Target, a DUF7832 domain-containing protein from a Gammaproteobacteria bacterium: MSEPYAHITFGESRNAERLGAFVAWLVTNNLLESVFERTVDNAVARLKMQDMTGPEFLTTVLHGELSPRHLCTEGREFVETYFVSGAFEADYAQCDYKGDNDWVLFDELSPRISAAYRKDEAPVKVETPLQGTRARRTAKIISFPFGRK

Starting minibinder: NRALARAFFEVLDAHREELARFPSAVAKRLFEDQEENAEGIAEGGLSPEEIEASFEDMREAIDEMPDSEREARRALRDLLIDLQIVFWAALRQ

Modelled complex:
């Protein structure tokens, strides 16, 4: 009965990168439905540590779709207001980065999505442009602290 | 089916040069396994369930690769993700 909000497309309408970045934002901001989140808690942890990318979560965990059943009440309300209205696509269209580095794309999109979610916030703070790069470097450092490499 | 197989071959072709650089027997085998899957899809011999099982087998093999092959491991994960993108997009068609 419930229709997905979006699903992966291929070819000229390819959307895996931007949809994956949006999914990564939703997971990082704790908007998953609680029963579902417990079912996939290992993948959630890996995504938050940047051991998994948004497109990887979308393909492996969500099986190529974003649906109401994945989200808590607040998440559904936000997606229905922000994503379904086309505001997300408008924000993506304004991003300069359109490449295939998922965490660089996430870093550019995340402040815009967060501003929309908070309603009260000004656009991106200047000091945050390095956070995505730092988060990626920090995640690598965390991943290798005890010689696991 | 034939369109899915063509998309799989396009993904495999895009990753071929990078993966060929590694002296990893596992990387060579996993790449060949997916070439065989693409051929099987083209011939109509693989169900969606069999393709998903192949992805799980590939993921398990990648996760067991030693740290000495970490560059090949990363390249194989990228290949698997791209194959999965094609697969899920095709199922929605």
């Amino acid at each position: 009965m419930s229709e997905p909000y979006a699903h992966i497309t291929f070819g000229e309408s390819r959307n895996a990168e931007r949809l994956g970045a949006f999914v990564a934002w939703l997971v990082t901001n704790n908007l998953l439905e609680s029963v579902f989140e417990r079912t996939v808690d290992n993948a959630v942890a890996r995504l938050k540590m940047q051991d998994m990318t948004g497109p990887e979560f979308l393909t492996t965990v969500l099986h190529g779709e974003l649906s109401p059943r994945h989200l808590c009440t607040e998440g559904r309300e936000f997606v229905e207001t922000y994503f379904v209205s086309g505001a997300f696509e408008a924000d993506y269209a304004q991003c300069d980065y359109k490449g295939d580095n998922d965490w660089v794309l996430f870093d550019e999109l995340s402040p815009r999505i967060s501003a929309a979610y908070r309603k009260d916030e000004a656009p991106v703070k200047v000091e945050t442009p390095l956070q995505g790069t730092r988060a990626r470097r920090t995640a690598k450092i965390i991943s290798f602290p005890f010689g696991r490499k | 089916n034939r369109a899915l197989a063509r998309a799989f071959f396009e993904v495999l072709d895009a990753h071929r040069e990078e993966l060929a650089r590694f002296p990893s027997a596992v990387a060579k085998r996993l790449f060949e396994d997916q070439e065989e899957n693409a051929e099987g899809i083209a011939e109509g011999g693989l169900s969606p369930e069999e393709i998903e099982a192949s992805f799980e087998d590939m993921r398990e093999a990648i996760d067991e690769m030693p740290d000495s092959e970490r560059e090949a491991r990363r390249a194989l994960r990228d290949l698997l993700i791209d194959l999965q993108i094609v697969f899920w997009a095709a199922l929605r068609q």

All structures and outcomes here were computed predictions, and no affinity was measured.

The first design changed Ile81 to Val in binder helix 4, where the isoleucine had rested against the target's Glu56. The modelled interface improved, and this became the current lead. Val81 touched the target's Pro55 as well as Glu56, suggesting that the shorter branched side chain fitted more snugly against that helix.

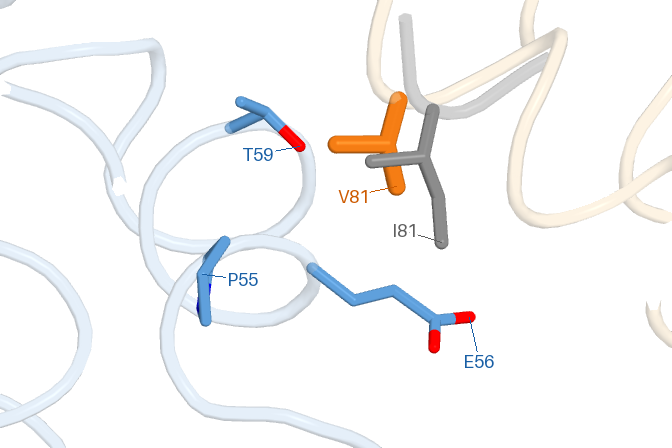
Ile81 to Val, with the old side chain in gray, the new one in orange, and target residues Pro55, Glu56 and Thr59 in blue. Throughout, dashed lines are the polar contacts of just the one model drawn; the discussion ignores those that don't recur across predictions.

Ala89 to Gly, also in helix 4, removed a methyl group that lay against the target's Ile8, Thr9 and Phe10. Predicted binding was essentially unchanged, and the lead kept Ala89. Glycine only grazed Ile8 and Phe10, so the methyl apparently contributed little.

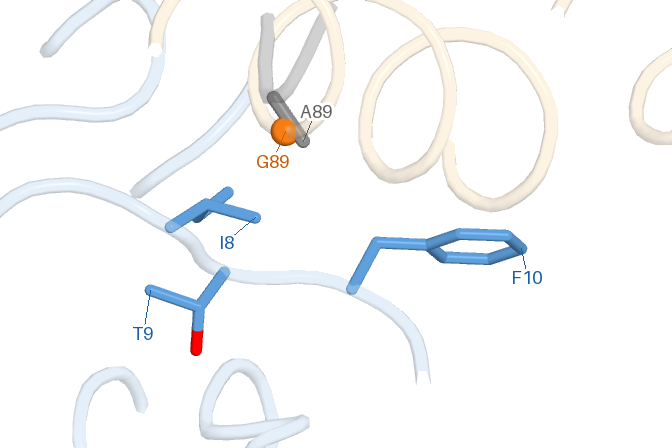
Ala89 to Gly, beside target residues Ile8, Thr9 and Phe10.

Next came Ile85 to Ser, at a helix 4 position nestled against the target's Ile8 and Ala16. This design was expected to be a far weaker binder and was dropped. It could not be placed reliably on the target. A small, polar serine probably failed to cover the hydrophobic patch that isoleucine had occupied.

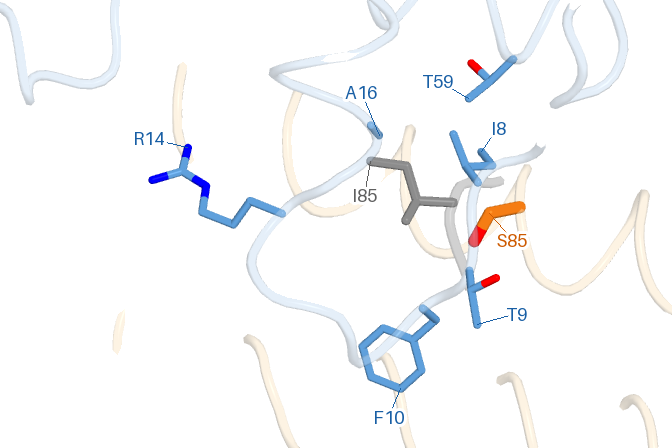
Ile85 to Ser, among target residues including Ile8, Phe10, Arg14 and Ala16.

Ala7 to Gly in helix 1 was paired with Gln84 to Met in helix 4. In the current lead, Ala7 had no consistent target contact, while Gln84 lay against the target's Thr59 and hydrogen-bonded to Thr60. The modelled interface deteriorated sharply, and neither substitution was kept. No dependable binding arrangement emerged. Methionine lacks glutamine's hydrogen-bonding amide and glycine can loosen a helix, so either could have been responsible.

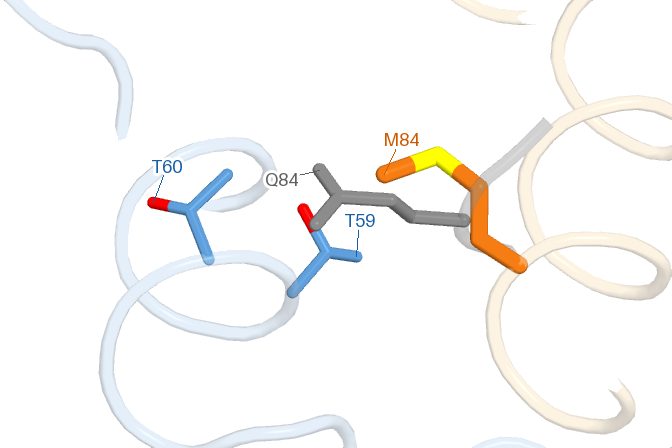
Gln84 to Met, beside target residues Thr59 and Thr60.

Ala3 to Glu altered a helix 1 residue with no regular partner on the target. The result was expected to be a stronger binder and became the current lead. The binder shifted on the target, but Glu3 formed no lasting contact either, so direct contacts did not explain the gain. A negative charge near a helix's amino terminus can stabilize it, which may have helped.

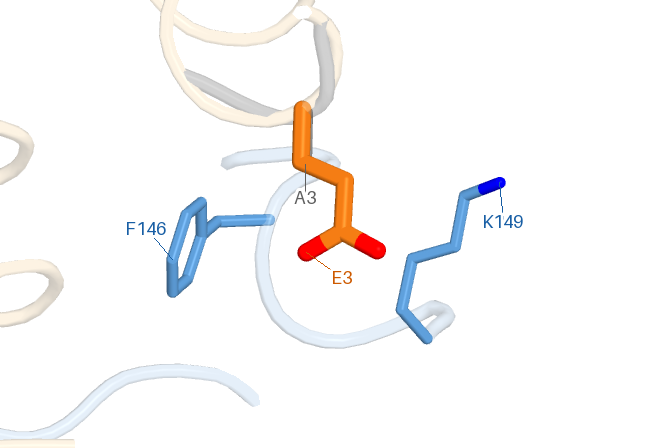
Ala3 to Glu, with the old binder laid onto the new pose and target residues Phe146 and Lys149 shown.

In helix 4, Trp88 to Tyr replaced a ring that hydrogen-bonded to the backbone of the target's Thr59 and lay across Thr59, His63 and Gly64. A large deterioration of the modelled interface followed, so Trp88 stayed. The variant had no trustworthy placement. Tyrosine probably could not reproduce both the indole's breadth and the position of its hydrogen-bond donor.

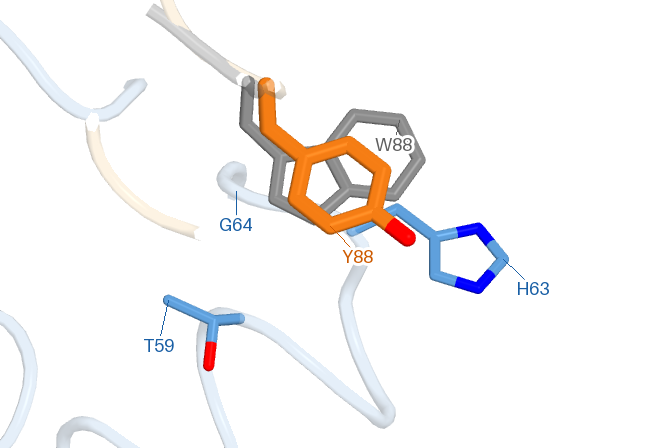
Trp88 to Tyr, laid onto the earlier design's pose beside target residues Thr59, His63 and Gly64.

Another design combined Val81 to Ile with Trp88 to Tyr. The valine had touched the target's Pro55 and Glu56, and the tryptophan its Thr59, His63 and Gly64. Expected to be a much weaker binder, it was set aside. Its position on the target was uncertain. Tyr88 alone had done comparable harm, and restoring Ile81 did not rescue it.

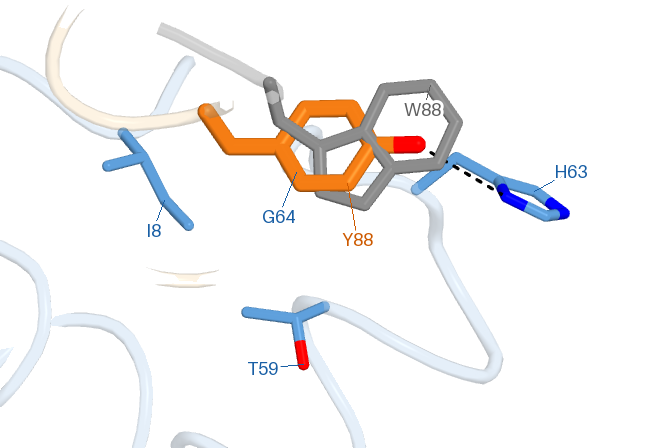
Trp88 to Tyr in the paired design, with target residues Ile8, Thr59, His63 and Gly64.

Glu3 to Ile in helix 1 and Asp82 to Asn in helix 4 changed two residues that lacked persistent target contacts. The modelled interface deteriorated greatly, leaving the lead as it was. The binder sat differently, with Asn82 against the target's Phe10 and hydrogen-bonded to the Gly11 backbone, while Ile3 found no partner. Losing either negative charge might have outweighed the new contacts.

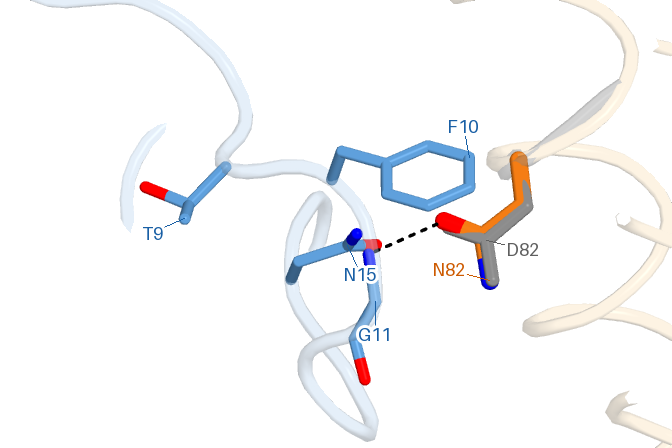
Asp82 to Asn, with the old binder laid onto the new pose, near target residues Thr9, Phe10, Gly11 and Asn15.

Asp78 to Tyr followed, at a helix 4 position that did not consistently touch the target. This variant was expected to be a far weaker binder and was not kept. With no reliable complex to inspect, the cause stayed unclear, though added bulk and lost charge were both plausible.

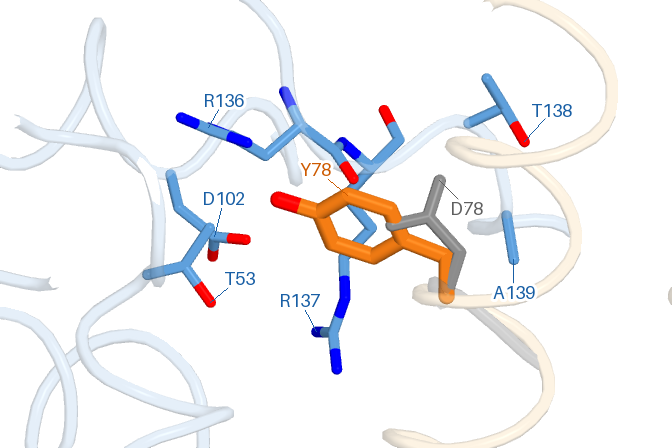
Asp78 to Tyr, laid onto the earlier design's pose, with target residues including Thr53, Asp102, Arg136 and Arg137.

One helical turn along, Asp82 to Tyr replaced another binder aspartate without a stable target contact. The modelled interface deteriorated severely, and Asp82 remained. No well-defined placement was found. Both designs lacking this aspartate had fared poorly, hinting that its charge mattered.

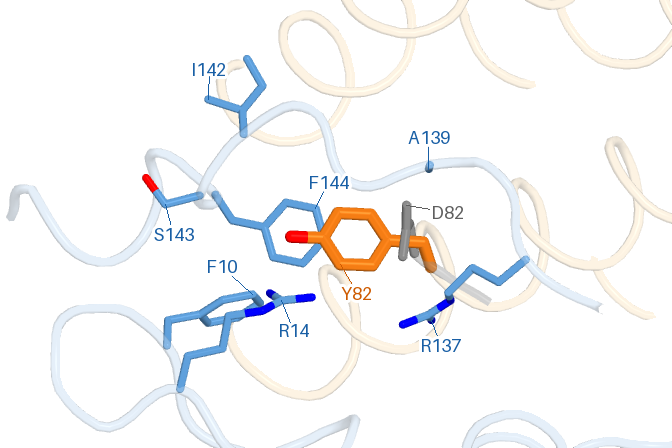
Asp82 to Tyr, laid onto the earlier design's pose, with target residues including Phe10, Arg14 and Arg137.

Arg77 to Gln removed a positive charge in helix 4 that sat close to the target's similarly charged Arg46. A much weaker binder was predicted, so the arginine was retained. The binder moved, and Gln77 held no regular contact. Any relief from repulsion was apparently outweighed by losing arginine's reach or its wider electrostatic effects.

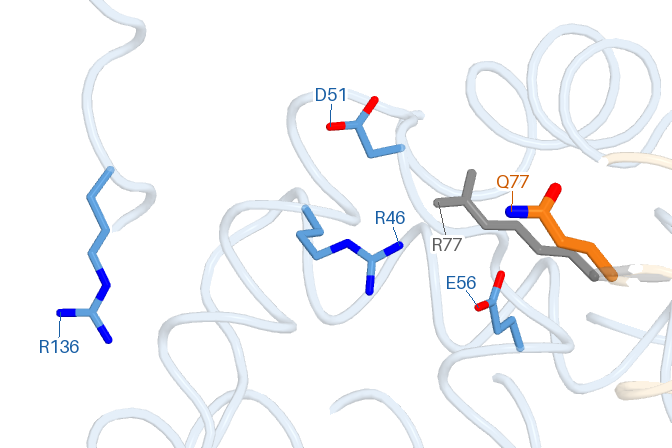
Arg77 to Gln, with target residues Arg46, Asp51, Glu56 and Arg136.

Back in helix 1, Glu3 to Gln neutralized a residue that had no lasting hold on the target. The modelled interface deteriorated, and the lead kept Glu3. The binder shifted, with Gln3 likewise unpartnered. Since the two side chains are similar in size, charge seemed the likeliest reason that glutamate outperformed both glutamine and alanine.

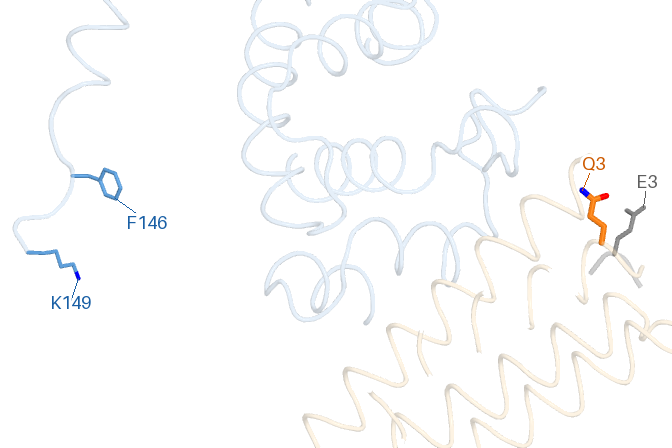
Glu3 to Gln, with target residues Phe146 and Lys149.

Trp88 to Leu put an aliphatic side chain where the binder's indole had covered the target's Thr59, His63 and Gly64. The design was expected to be a far weaker binder and was discarded. In a shifted complex, Leu88 touched the target's Ile8, Thr59 and His63 but lost Gly64 and the backbone hydrogen bond to Thr59. Together with the tyrosine result, this suggested that neither hydrophobicity nor aromaticity alone was enough.

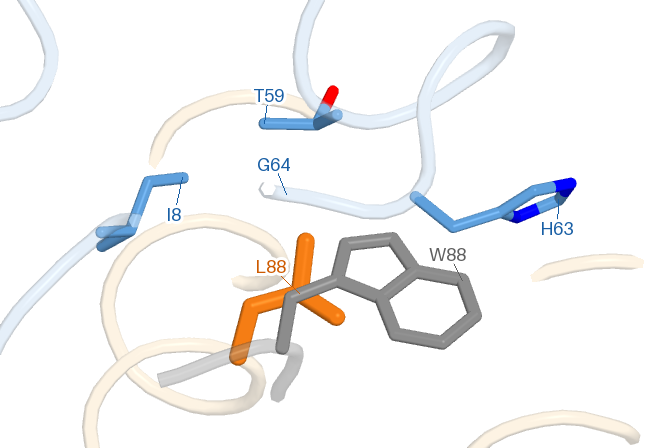
Trp88 to Leu, beside target residues Ile8, Thr59, His63 and Gly64.

Arg74 to Tyr changed a helix 4 residue with no consistent target partner in the current lead. The modelled interface deteriorated drastically, and Arg74 stayed. The variant could not be positioned with confidence. Contacts offered no explanation, although a flexible, charged side chain may have suited this spot better than a ring.

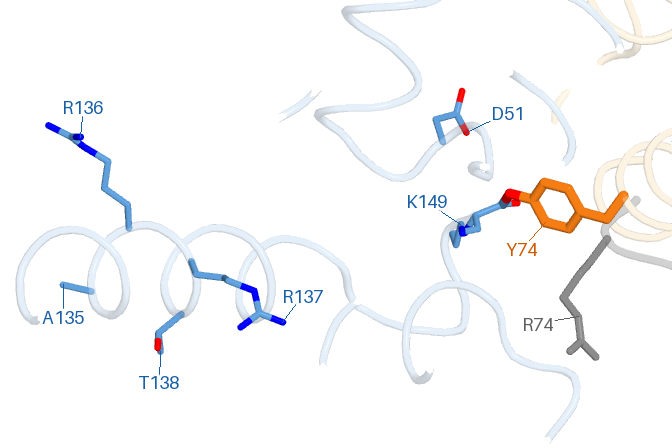
Arg74 to Tyr, laid onto the earlier design's pose, with target residues including Asp51, Arg136 and Arg137.

Glu10 to Asp in helix 1 came together with Arg59 to Leu in helix 3. Glu10 had no persistent target contact, and Arg59 leaned on the target's Thr60. The modelled interface improved, and both substitutions entered the current lead. Asp10 remained unpartnered, Leu59 only brushed Thr60, and the binder shifted. In this design the binder's Asp82 formed a salt bridge with the target's Arg14, and its Arg74 and Arg77 did so with the target's Glu56. Better seating of helix 4 may have explained the gain, but neither substitution could be credited alone.

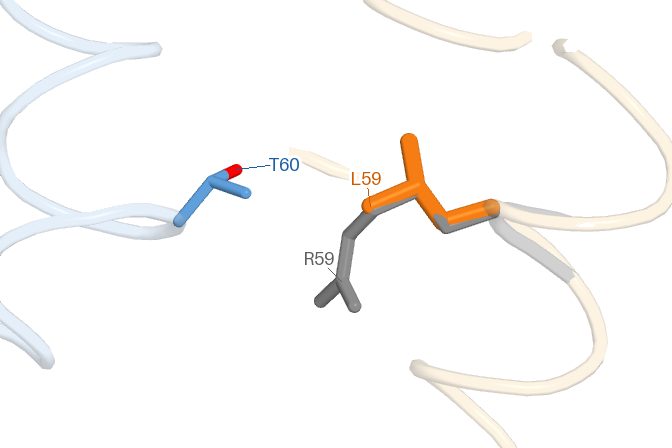
Arg59 to Leu, with the old binder laid onto the new pose, beside target residue Thr60.

Glu18 to Phe placed an aromatic ring at a helix 1 position lacking regular target contact. This was expected to be a much weaker binder, and the lead stood. Phe18 gained no partner, the binder moved, and its Asp82 lost the salt bridge to the target's Arg14. The damage therefore appeared to be indirect.

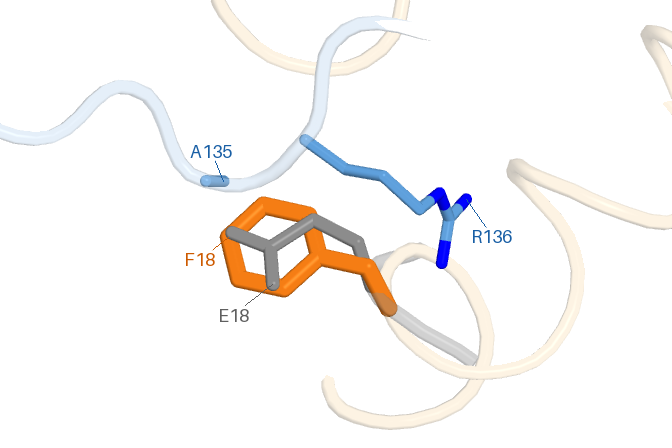
Glu18 to Phe, with the old binder laid onto the new pose and target residues Ala135 and Arg136 shown.

Val81 to Trp was combined with Trp88 to Tyr in helix 4. Val81 had sat against the target's Pro55 and Glu56, and Trp88 against its Thr59, His63 and Gly64. The modelled interface deteriorated steeply, and neither was adopted. No credible arrangement emerged. Tryptophan may have crowded the valine's site, but Tyr88 had been very damaging alone and could have accounted for the result.

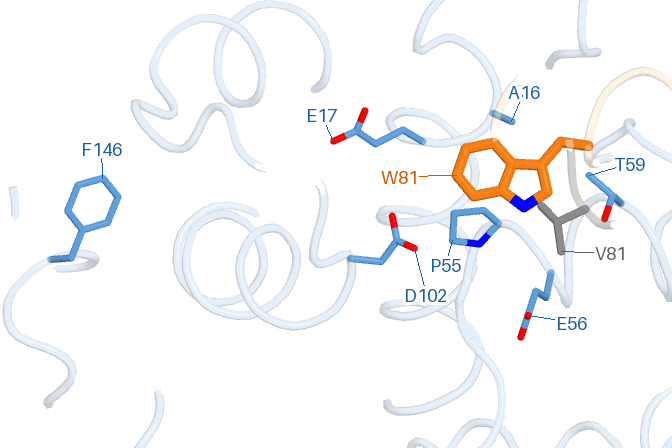
Val81 to Trp, with target residues including Ala16, Pro55, Glu56 and Thr59.

The best design carried Ala3 to Glu, Glu10 to Asp, Arg59 to Leu and Ile81 to Val. Its interface was predicted with confidence, and it was expected to be a far stronger binder than the starting design.

Final sequence: NRELARAFFDVLDAHREELARFPSAVAKRLFEDQEENAEGIAEGGLSPEEIEASFEDMLEAIDEMPDSEREARRALRDLLVDLQIVFWAALRQ

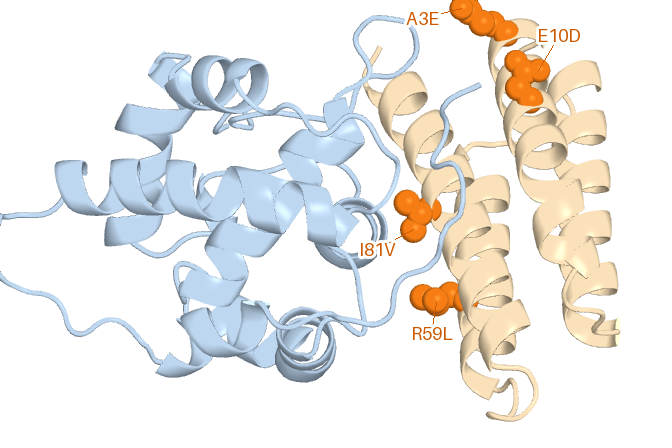
The whole final complex, with the target in pale blue, the binder in pale orange, and side chains that differ from the start as orange spheres.

Overall, the predictions favored an interface carried by binder helix 4, with a closely fitted nonpolar center. That meant a compact Val81 against the target's Pro55 and Glu56, a hydrophobic Ile85 against its Ile8, Arg14 and Ala16, and Trp88 spanning its Thr59, His63 and Gly64 with a hydrogen bond to the Thr59 backbone. A small residue suited binder position 89, where alanine and glycine performed alike.

Around that center, the favored design used complementary polar side chains. The binder's Gln84 hydrogen-bonded to the target's Thr60 backbone, and Arg74 to the target's Asp51 backbone. Salt bridges joined binder Arg74 and Arg77 to target Glu56, binder Asp82 to target Arg14, and binder Arg92, which was never varied, to target Glu65. Outside helix 4, the predictions preferred Glu3, and Asp10 and Leu59 as a pair. They disfavored tyrosine or leucine at binder position 88, serine at 85, glutamine at 77, and aromatic replacements for the charged residues at 18, 74, 78 and 82, even where the original side chain had shown no consistent contact with the target.